We started from a helical minibinder of 69 residues, set against dihydrofolate reductase from Haliscomenobacteraceae.

Our target: MKKTIIAAKSDNNAIGIKQTLPWHMPADIKFFLAQIQNGYLLTGRNSYLTPEGLGLFAKRKDVIVVTRQKDYQAANANVVHSVEEAFALAETLGVQQLNILGGAEIYAQTIHLADEMIITEIHAICEGDTFFPEIDLSFWKETKREDHPADEENPHPYSFVWYQPI

Our starting design: SKFSPEGRAALEARPITAEDLEEVRREIEAVSSKLSKTTLEFLYMALEEARESRKPGLLIELREYVASQ

Modelled complex:
């Protein structure tokens, strides 16, 4: 099973503020949707219950939600109580591609277990209350980068960056 | 959560009405000045999905998010 972390982060590693995105970047949403088109989705309950989670994942049946809340039930998702349980369930289901969507706790637990990372860099300093973990460049190598300027719809410059383990 | 387990179960047991959807739309508008354009777009997408799927659980989660703002 291939495990891919997919995240967007600011220059100061912010990934969220007050249970939503710290920016307005339609290009990142479009890229994100393209990256998650195939395979299963793995997300924490807090990220699943954000506006982006509620808006984007409500139609999907191929979602695994991780929570410590033993009585939580999701309308369209498989609920488990650890990342280890999520991986075991995905293997049992015959999942070939698992897309890891965060939030911060899930990223921190999986960053040394993933086979690939696809990171959107939002080239801005953003106020945040949740953060992407530091990328250890002794473990992760950048293999591809696509740089984009700011434009009329996207207020900040941004890059799509692919990482693989060294 | 703003809903007790009993209150949530009662809401999940009945169909979503047009009044339910309109009430949640008004709740989103009431907090809209605190939210980014992207956040609002996703909330309205979730509301439309609740209308199409008729899943009370999605509407409840949406109301809980909005109430926390």
């Amino acid at each position: 099973m291939k495990k891919t972390i997919i995240a967007a982060k600011s220059d100061n590693n912010a990934i969220g503020i007050k249970q939503t995105l710290p920016w307005h970047m339609p290009a990142d949403i479009k890229f994100f949707l393209a990256q998650i088109q195939n395979g299963y989705l793995l997300t924490g309950r807090n990220s699943y219950l954000t506006p982006e989670g509620l808006g984007l994942f409500a139609k999907r049946k191929d979602v695994i939600v991780v929570t410590r809340q033993k009585d939580y039930q999701a309308a369209n998702a498989n609920v488990v109580h650890s990342v280890e349980e999520a991986f075991a369930l995905a293997e049992t289901l015959g999942v070939q591609q698992l897309n890891i969507l965060g939030g911060a706790e899930i990223y921190a637990q999986t960053i040394h277990l993933a086979d690939e990372m696809i990171i959107t860099e939002i080239h801005a300093i953003c106020e945040g209350d949740t953060f992407f973990p530091e990328i250890d460049l002794s473990f992760w190598k950048e293999t591809k980068r696509e740089d984009h300027p700011a434009d009329e719809e996207n207020p900040h410059p941004y890059s799509f960056v692919w990482y693989q383990p060294i | 959560s703003k809903f007790s387990p009993e209150g949530r179960a009662a809401l999940e047991a009945r169909p979503i009405t047009a009044e339910d959807l309109e009430e949640v739309r008004r709740e989103i508008e009431a907090v809209s000045s605190k939210l980014s354009k992207t956040t609002l777009e996703f909330l309205y997408m979730a509301l439309e999905e609740a209308r199409e799927s008729r899943k009370p659980g999605l509407l409840i989660e949406l109301r809980e998010y909005v109430a926390s703002q």

Every structure here was computed, and every effect on binding was a judgement drawn from the predicted interface, never a measurement.

The binder lay against the enzyme mainly through its third helix, which ran from target His24, past Pro51 and Leu54, to Lys59. Its fourth helix sat alongside, reaching target Leu49 and Gln19. Each new design was made from the best one so far, which I'll call the template.

## Design 1: positions 39 and 43

We begin in helix 3, with Thr39 to Ile and Leu43 to Thr. Both original residues rested on target Pro51, and Thr39 also hydrogen-bonded to target Thr20. Together, the mutations were expected to reduce affinity, and neither was kept. The binder could not be placed reliably. Losing the hydroxyl at 39 or the nonpolar bulk at 43 may have been responsible, but we can't separate them.

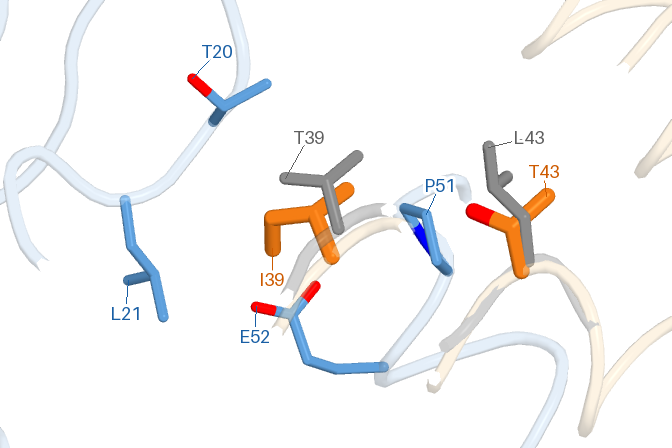
Thr39 to Ile and Leu43 to Thr near target Thr20 and Pro51, with old side chains gray, new ones orange and target residues blue. These views use one predicted model apiece and draw its polar contacts as dashes; the text counts only contacts that most of the models share.

## Design 2: position 42

Next came Phe42 to Lys. The ring had nestled among target Ile29, Pro51, Glu52 and Leu56. This design was expected to be a weaker binder. Its placement was uncertain, but a flexible, charged side chain probably made a poor substitute in such a largely nonpolar site.

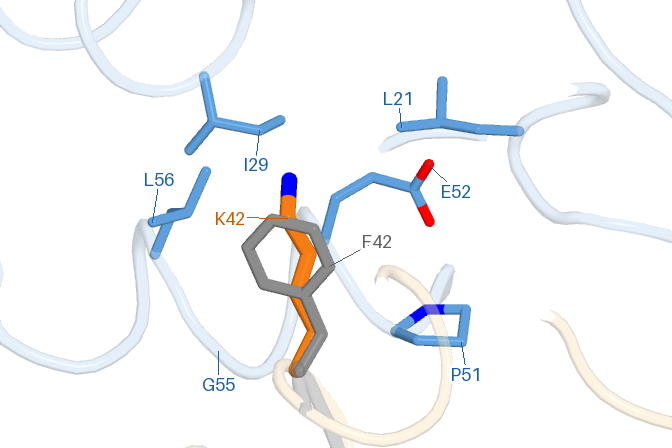
Phe42 to Lys, laid onto the template's pose, among target Ile29, Pro51, Glu52 and Leu56.

## Design 3: position 61

Over in helix 4, Glu61 to Asn changed a residue that leaned on target Leu49. The mutation was expected to enhance affinity, and this design became the template. Asparagine touched the same leucine, so the contacts alone gave no explanation. Perhaps a short, neutral side chain sat more comfortably there.

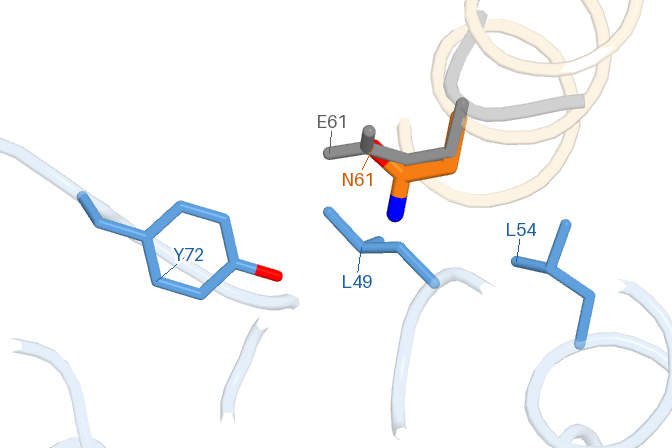
Glu61 to Asn beside target Leu49, Leu54 and Tyr72.

## Design 4: position 64

A turn further along, Glu64 to Arg reversed a charge that only grazed target Arg45. Affinity was expected to stay about the same, so the template stood. The arginine brought like charges close, while binder Leu58 picked up contact with target Leu54. Position 64 was probably too peripheral for its charge to matter much.

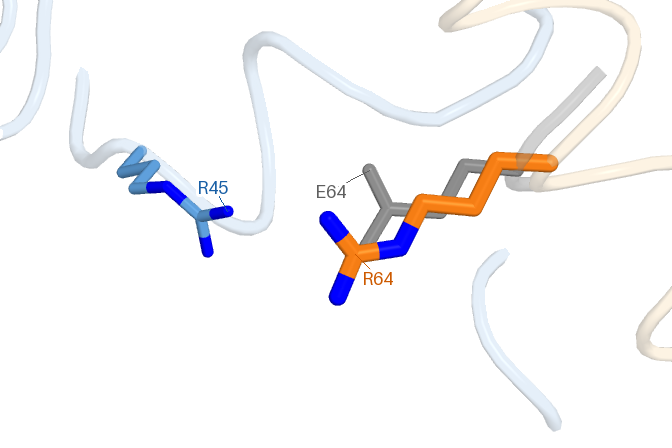
Glu64 to Arg next to target Arg45.

## Design 5: position 61

Asn61 to Met then put a longer, nonpolar side chain where asparagine had met target Leu49. The result was expected to be a much weaker binder, and it gave no trustworthy pose. Methionine usually makes a good neighbour for leucine, so I suspect this spot preferred something compact and polar.

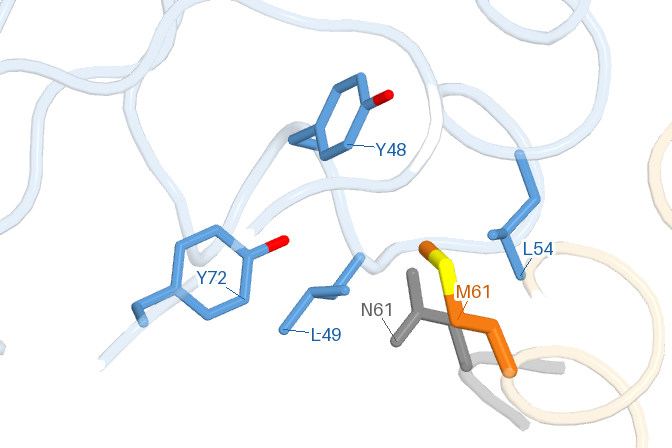
Asn61 to Met near target Tyr48, Leu49 and Leu54.

## Design 6: position 38

Near the start of helix 3, Thr38 to Ile replaced a hydrogen-bond partner of target His24. This was expected to reduce affinity sharply, and the binding geometry was left unresolved. Isoleucine is branched like threonine but larger and without a hydroxyl, so the missing hydrogen bond was a plausible cause.

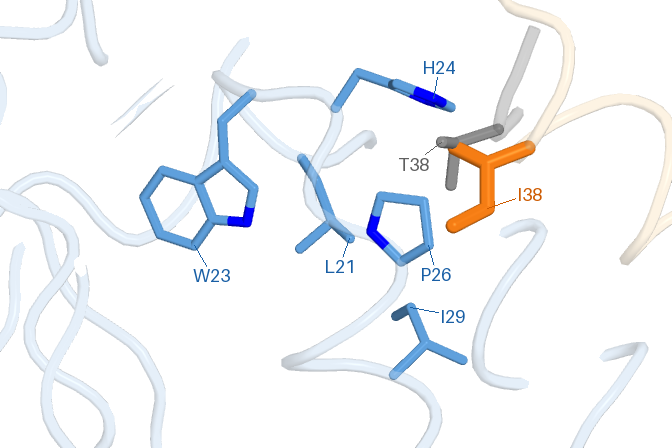
Thr38 to Ile beside target Trp23, His24 and Pro26.

## Design 7: position 49

Toward the other end of that helix came Glu49 to Asn. The glutamate had lain against target Ala58 and Lys59. Here a much stronger binder was expected, and we had a new template. Asn49 hydrogen-bonded to the backbone of target Leu54 and Gly55 and still touched Lys59, which formed a salt bridge with the binder's Glu52. Binder Lys55 lost some packing on target Asn76. Removing a charge that is costly to bury may have helped, so the new hydrogen bonds need not have been the cause.

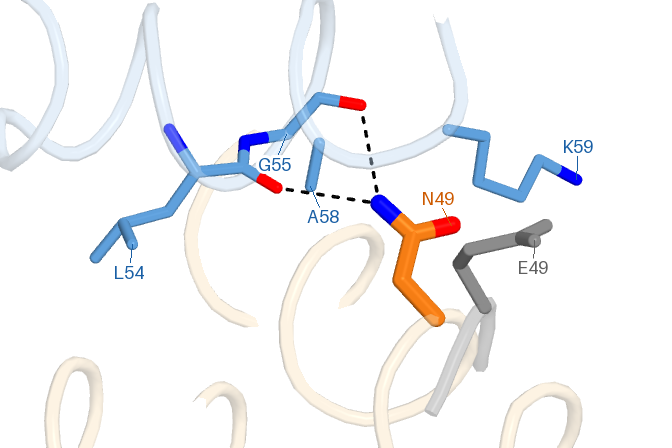
Glu49 to Asn with target Leu54, Gly55, Ala58 and Lys59.

## Design 8: positions 36 and 61

This design paired Ser36 to Leu with Asn61 to Tyr. The serine, in a loop, had no lasting contact with the target, while the asparagine touched target Leu49. A large reduction in affinity was expected, with no dependable picture of the complex. Tyrosine may have been too bulky at 61, echoing methionine, though the leucine could also have contributed.

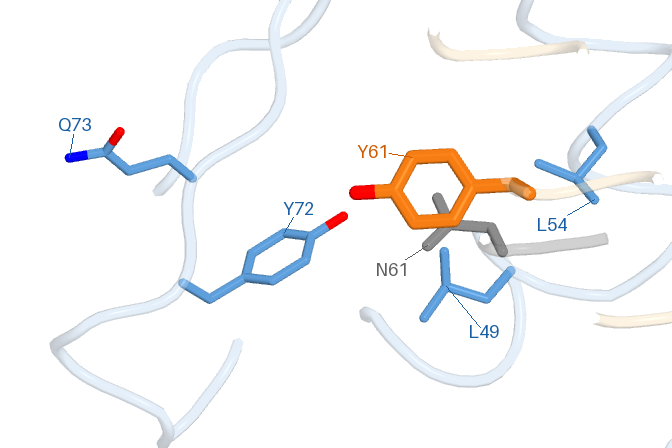
Asn61 to Tyr near target Leu49, Leu54, Tyr72 and Gln73.

## Design 9: positions 7 and 36

Another pair followed: Gly7 to Glu in helix 1, and Ser36 to Tyr. Neither original residue consistently reached the target. The pair was expected to enhance affinity, and both entered the template. Tyr36 lay across target Pro22, Trp23 and His24, whereas Glu7 still had no stable partner on the target. Packing among those rings was the likelier explanation, although neither mutation was tried alone.

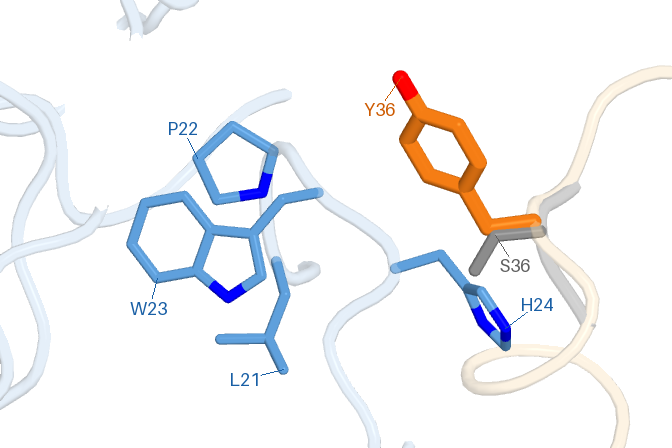
Ser36 to Tyr alongside target Pro22, Trp23 and His24.

## Design 10: position 42

Phe42 to Tyr added a hydroxyl to the ring seated among target Ile29, Pro51, Glu52 and Leu56. The design was expected to bind more weakly. Tyrosine kept those neighbours, but binder Thr38 gained contact with target Ile29, and binder Thr39 lost its packing on target Thr20. Accommodating the polar hydroxyl may have nudged the helix.

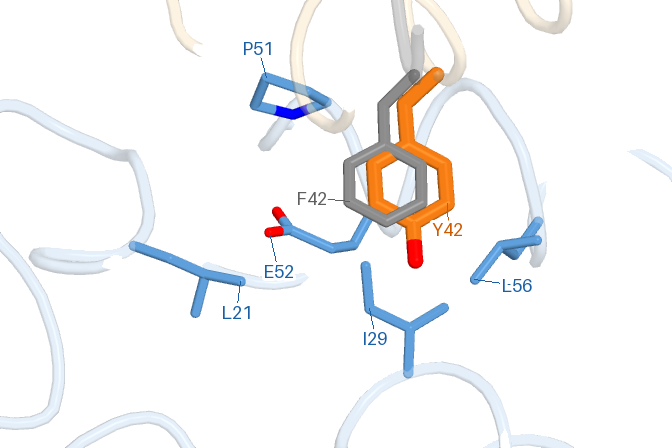
Phe42 to Tyr among target Ile29, Pro51, Glu52 and Leu56.

## Design 11: position 55

In the loop after helix 3, Lys55 to Tyr replaced a residue hydrogen-bonded to target Asn76. No real change in affinity was expected, and lysine stayed. The tyrosine rested on target Ala75 instead, and binder Leu62 reached target Leu54. The added packing may have offset the lost bond.

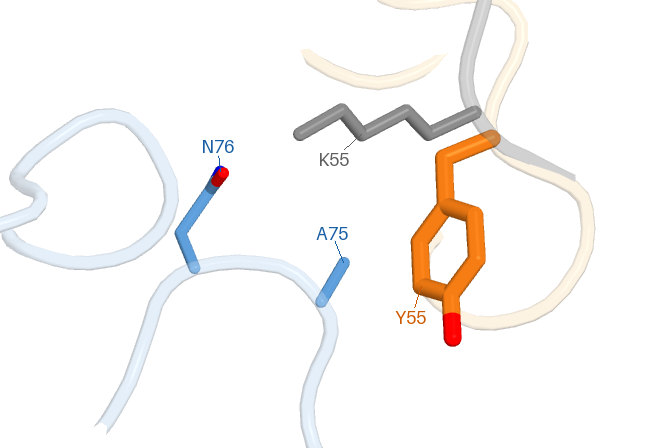
Lys55 to Tyr near target Ala75 and Asn76.

## Design 12: position 65

Tyr65 to Lys made the opposite swap in helix 4, where the ring covered target Gln19 and Pro51. It was expected to reduce affinity greatly. Lysine hydrogen-bonded to Gln19 and touched target Pro51 and Leu54, but binder Tyr36 and Thr39 lost their packing on target Pro22 and Thr20, respectively. The broad ring had probably helped seat that whole side of the interface.

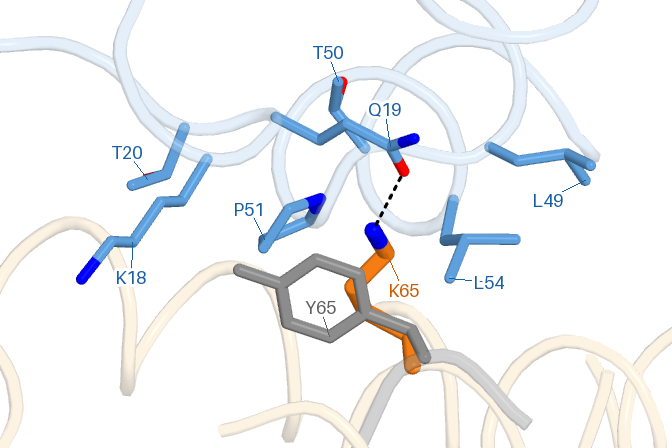
Tyr65 to Lys with target Gln19, Thr20, Pro51 and Leu54.

## Design 13: position 49

With Asn49 to Phe, we revisited the residue that bonded to the backbone of target Leu54 and Gly55 and touched Lys59. This was expected to be about as strong a binder as the template, which kept asparagine. The ring packed against target Ala58 and Lys59, and binder Tyr65 reached target Leu54, while binder Tyr36, Thr39 and Met45 each lost some packing. The backbone bonds thus seemed replaceable, and being uncharged may have mattered more.

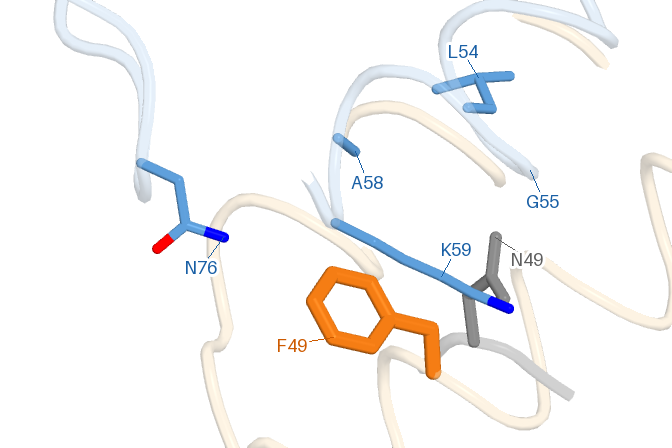
Asn49 to Phe beside target Leu54, Gly55, Ala58 and Lys59.

## Design 14: position 42

Phe42 to Val put a smaller hydrophobic residue where the ring had met target Ile29, Pro51, Glu52 and Leu56. A far weaker binder was expected, and no convincing pose emerged. Being nonpolar was apparently insufficient without the ring's reach and shape.

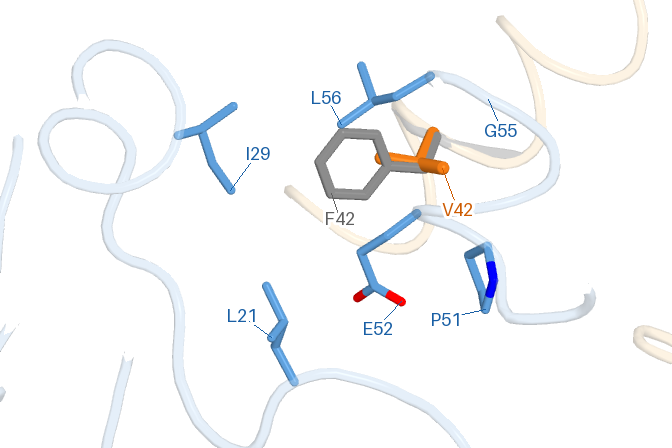
Phe42 to Val, laid onto the template's pose, with target Ile29, Pro51 and Leu56.

## Design 15: position 38

Thr38 to Ser trimmed a methyl from a residue that both packed against and hydrogen-bonded to target His24. Expected affinity was essentially unchanged, and threonine remained. Serine bonded to His24 through side chain and backbone alike. Set beside isoleucine, this suggested that the hydroxyl mattered more than the methyl.

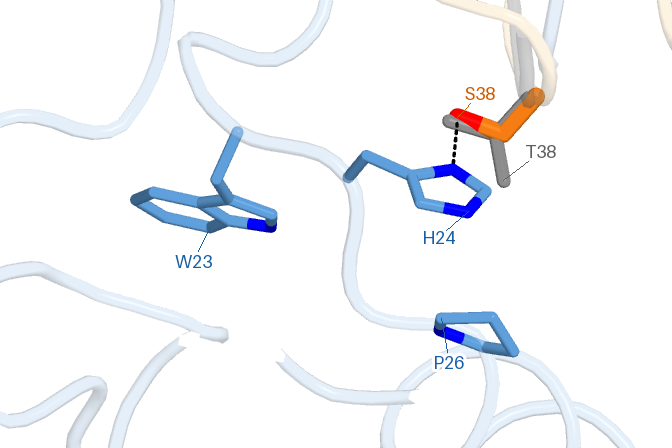
Thr38 to Ser next to target Trp23, His24 and Pro26.

## Design 16: position 42

Phe42 to Lys came up again on the current template, where the ring still contacted target Ile29, Pro51, Glu52 and Leu56. This time it was expected to reduce affinity severely, leaving the binder's position in doubt. The gains elsewhere apparently could not make up for a charge in place of the ring.

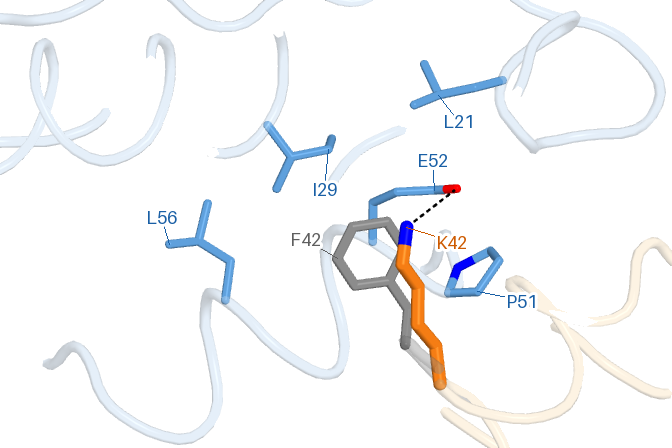
Phe42 to Lys amid target Leu21, Ile29, Pro51 and Leu56.

## Design 17: position 46

One turn along helix 3, Ala46 to Ile enlarged a residue facing target Leu54. This design was expected to be a much weaker binder. Isoleucine touched target Pro51, Leu54 and Gly55, and binder Asn61 also reached Leu54, but binder Asn49 lost its bonds to the target backbone. Despite the added contacts, the bulk probably kept the helix from settling closely.

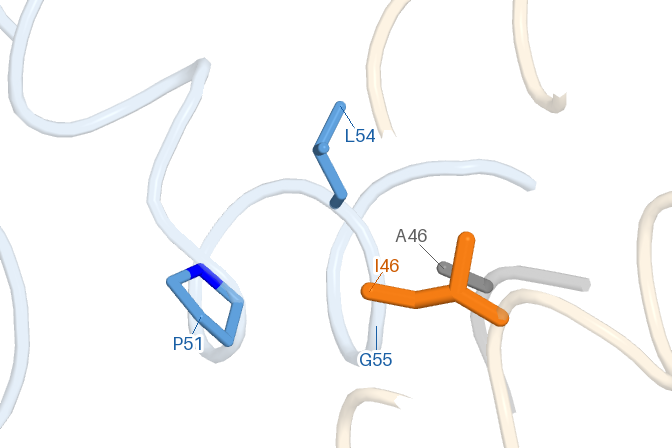
Ala46 to Ile facing target Pro51, Leu54 and Gly55.

## Design 18: position 65

Tyr65 to Pro replaced the ring lying on target Gln19 and Pro51. A steep reduction in affinity was expected. Proline made no sustained contact, and the binder adopted a different pose. Besides removing the ring, it may have distorted helix 4, since proline cannot donate a backbone hydrogen bond.

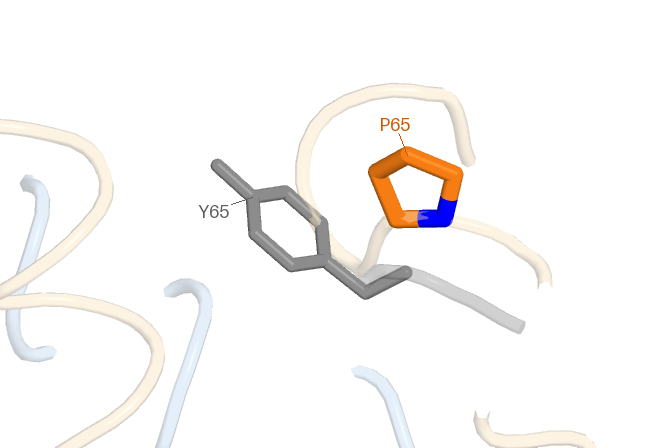
Tyr65 to Pro, with the template laid onto the variant's pose.

## Design 19: position 42

Phe42 to Ser placed a small, polar residue in the ring's site among target Ile29, Pro51, Glu52 and Leu56. It was expected to reduce affinity and was not kept. Serine reached only Pro51, while binder Thr38 gained contact with target Pro26. The site was probably underfilled, though the contacts did not explain why serine fared less badly than valine.

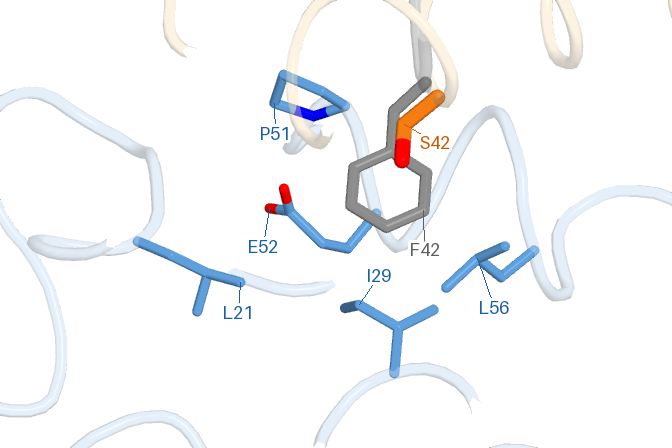
Phe42 to Ser with target Ile29, Pro51, Glu52 and Leu56.

## The final template

That left design 9 as the best overall, carrying Gly7 to Glu, Ser36 to Tyr, Glu49 to Asn and Glu61 to Asn. It was expected to be a far stronger binder than the start, and its interface was predicted with confidence.

Its sequence: SKFSPEERAALEARPITAEDLEEVRREIEAVSSKLYKTTLEFLYMALENARESRKPGLLINLREYVASQ

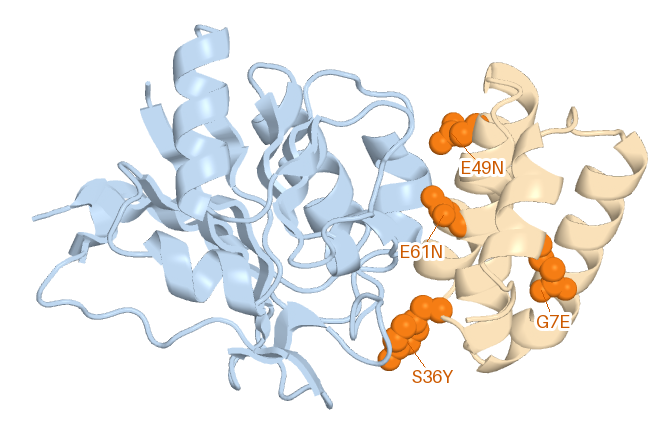
The whole final complex, with the target pale blue, the binder pale orange and side chains that differ from the start as orange spheres.

So what did this target want from a binder? At the centre, the predictions favored Phe42 in the patch around target Ile29, Pro51 and Leu56, where even tyrosine fell short. They favored a small Ala46 against target Leu54, the Tyr65 ring over target Gln19 and Pro51, and a hydroxyl at 38, from threonine or serine, for target His24.

Around that core, they favored an uncharged residue at binder position 49, either asparagine or phenylalanine, and a compact asparagine at 61. Tyr36 across target Pro22 to His24 probably helped too, though it arrived together with Glu7. Binder positions 55 and 64 tolerated the swaps tried. The predictions argued against replacing the rings at 42 and 65, adding bulk at 46 or 61, removing the hydroxyl at 38, and giving up Thr39 and Leu43 together.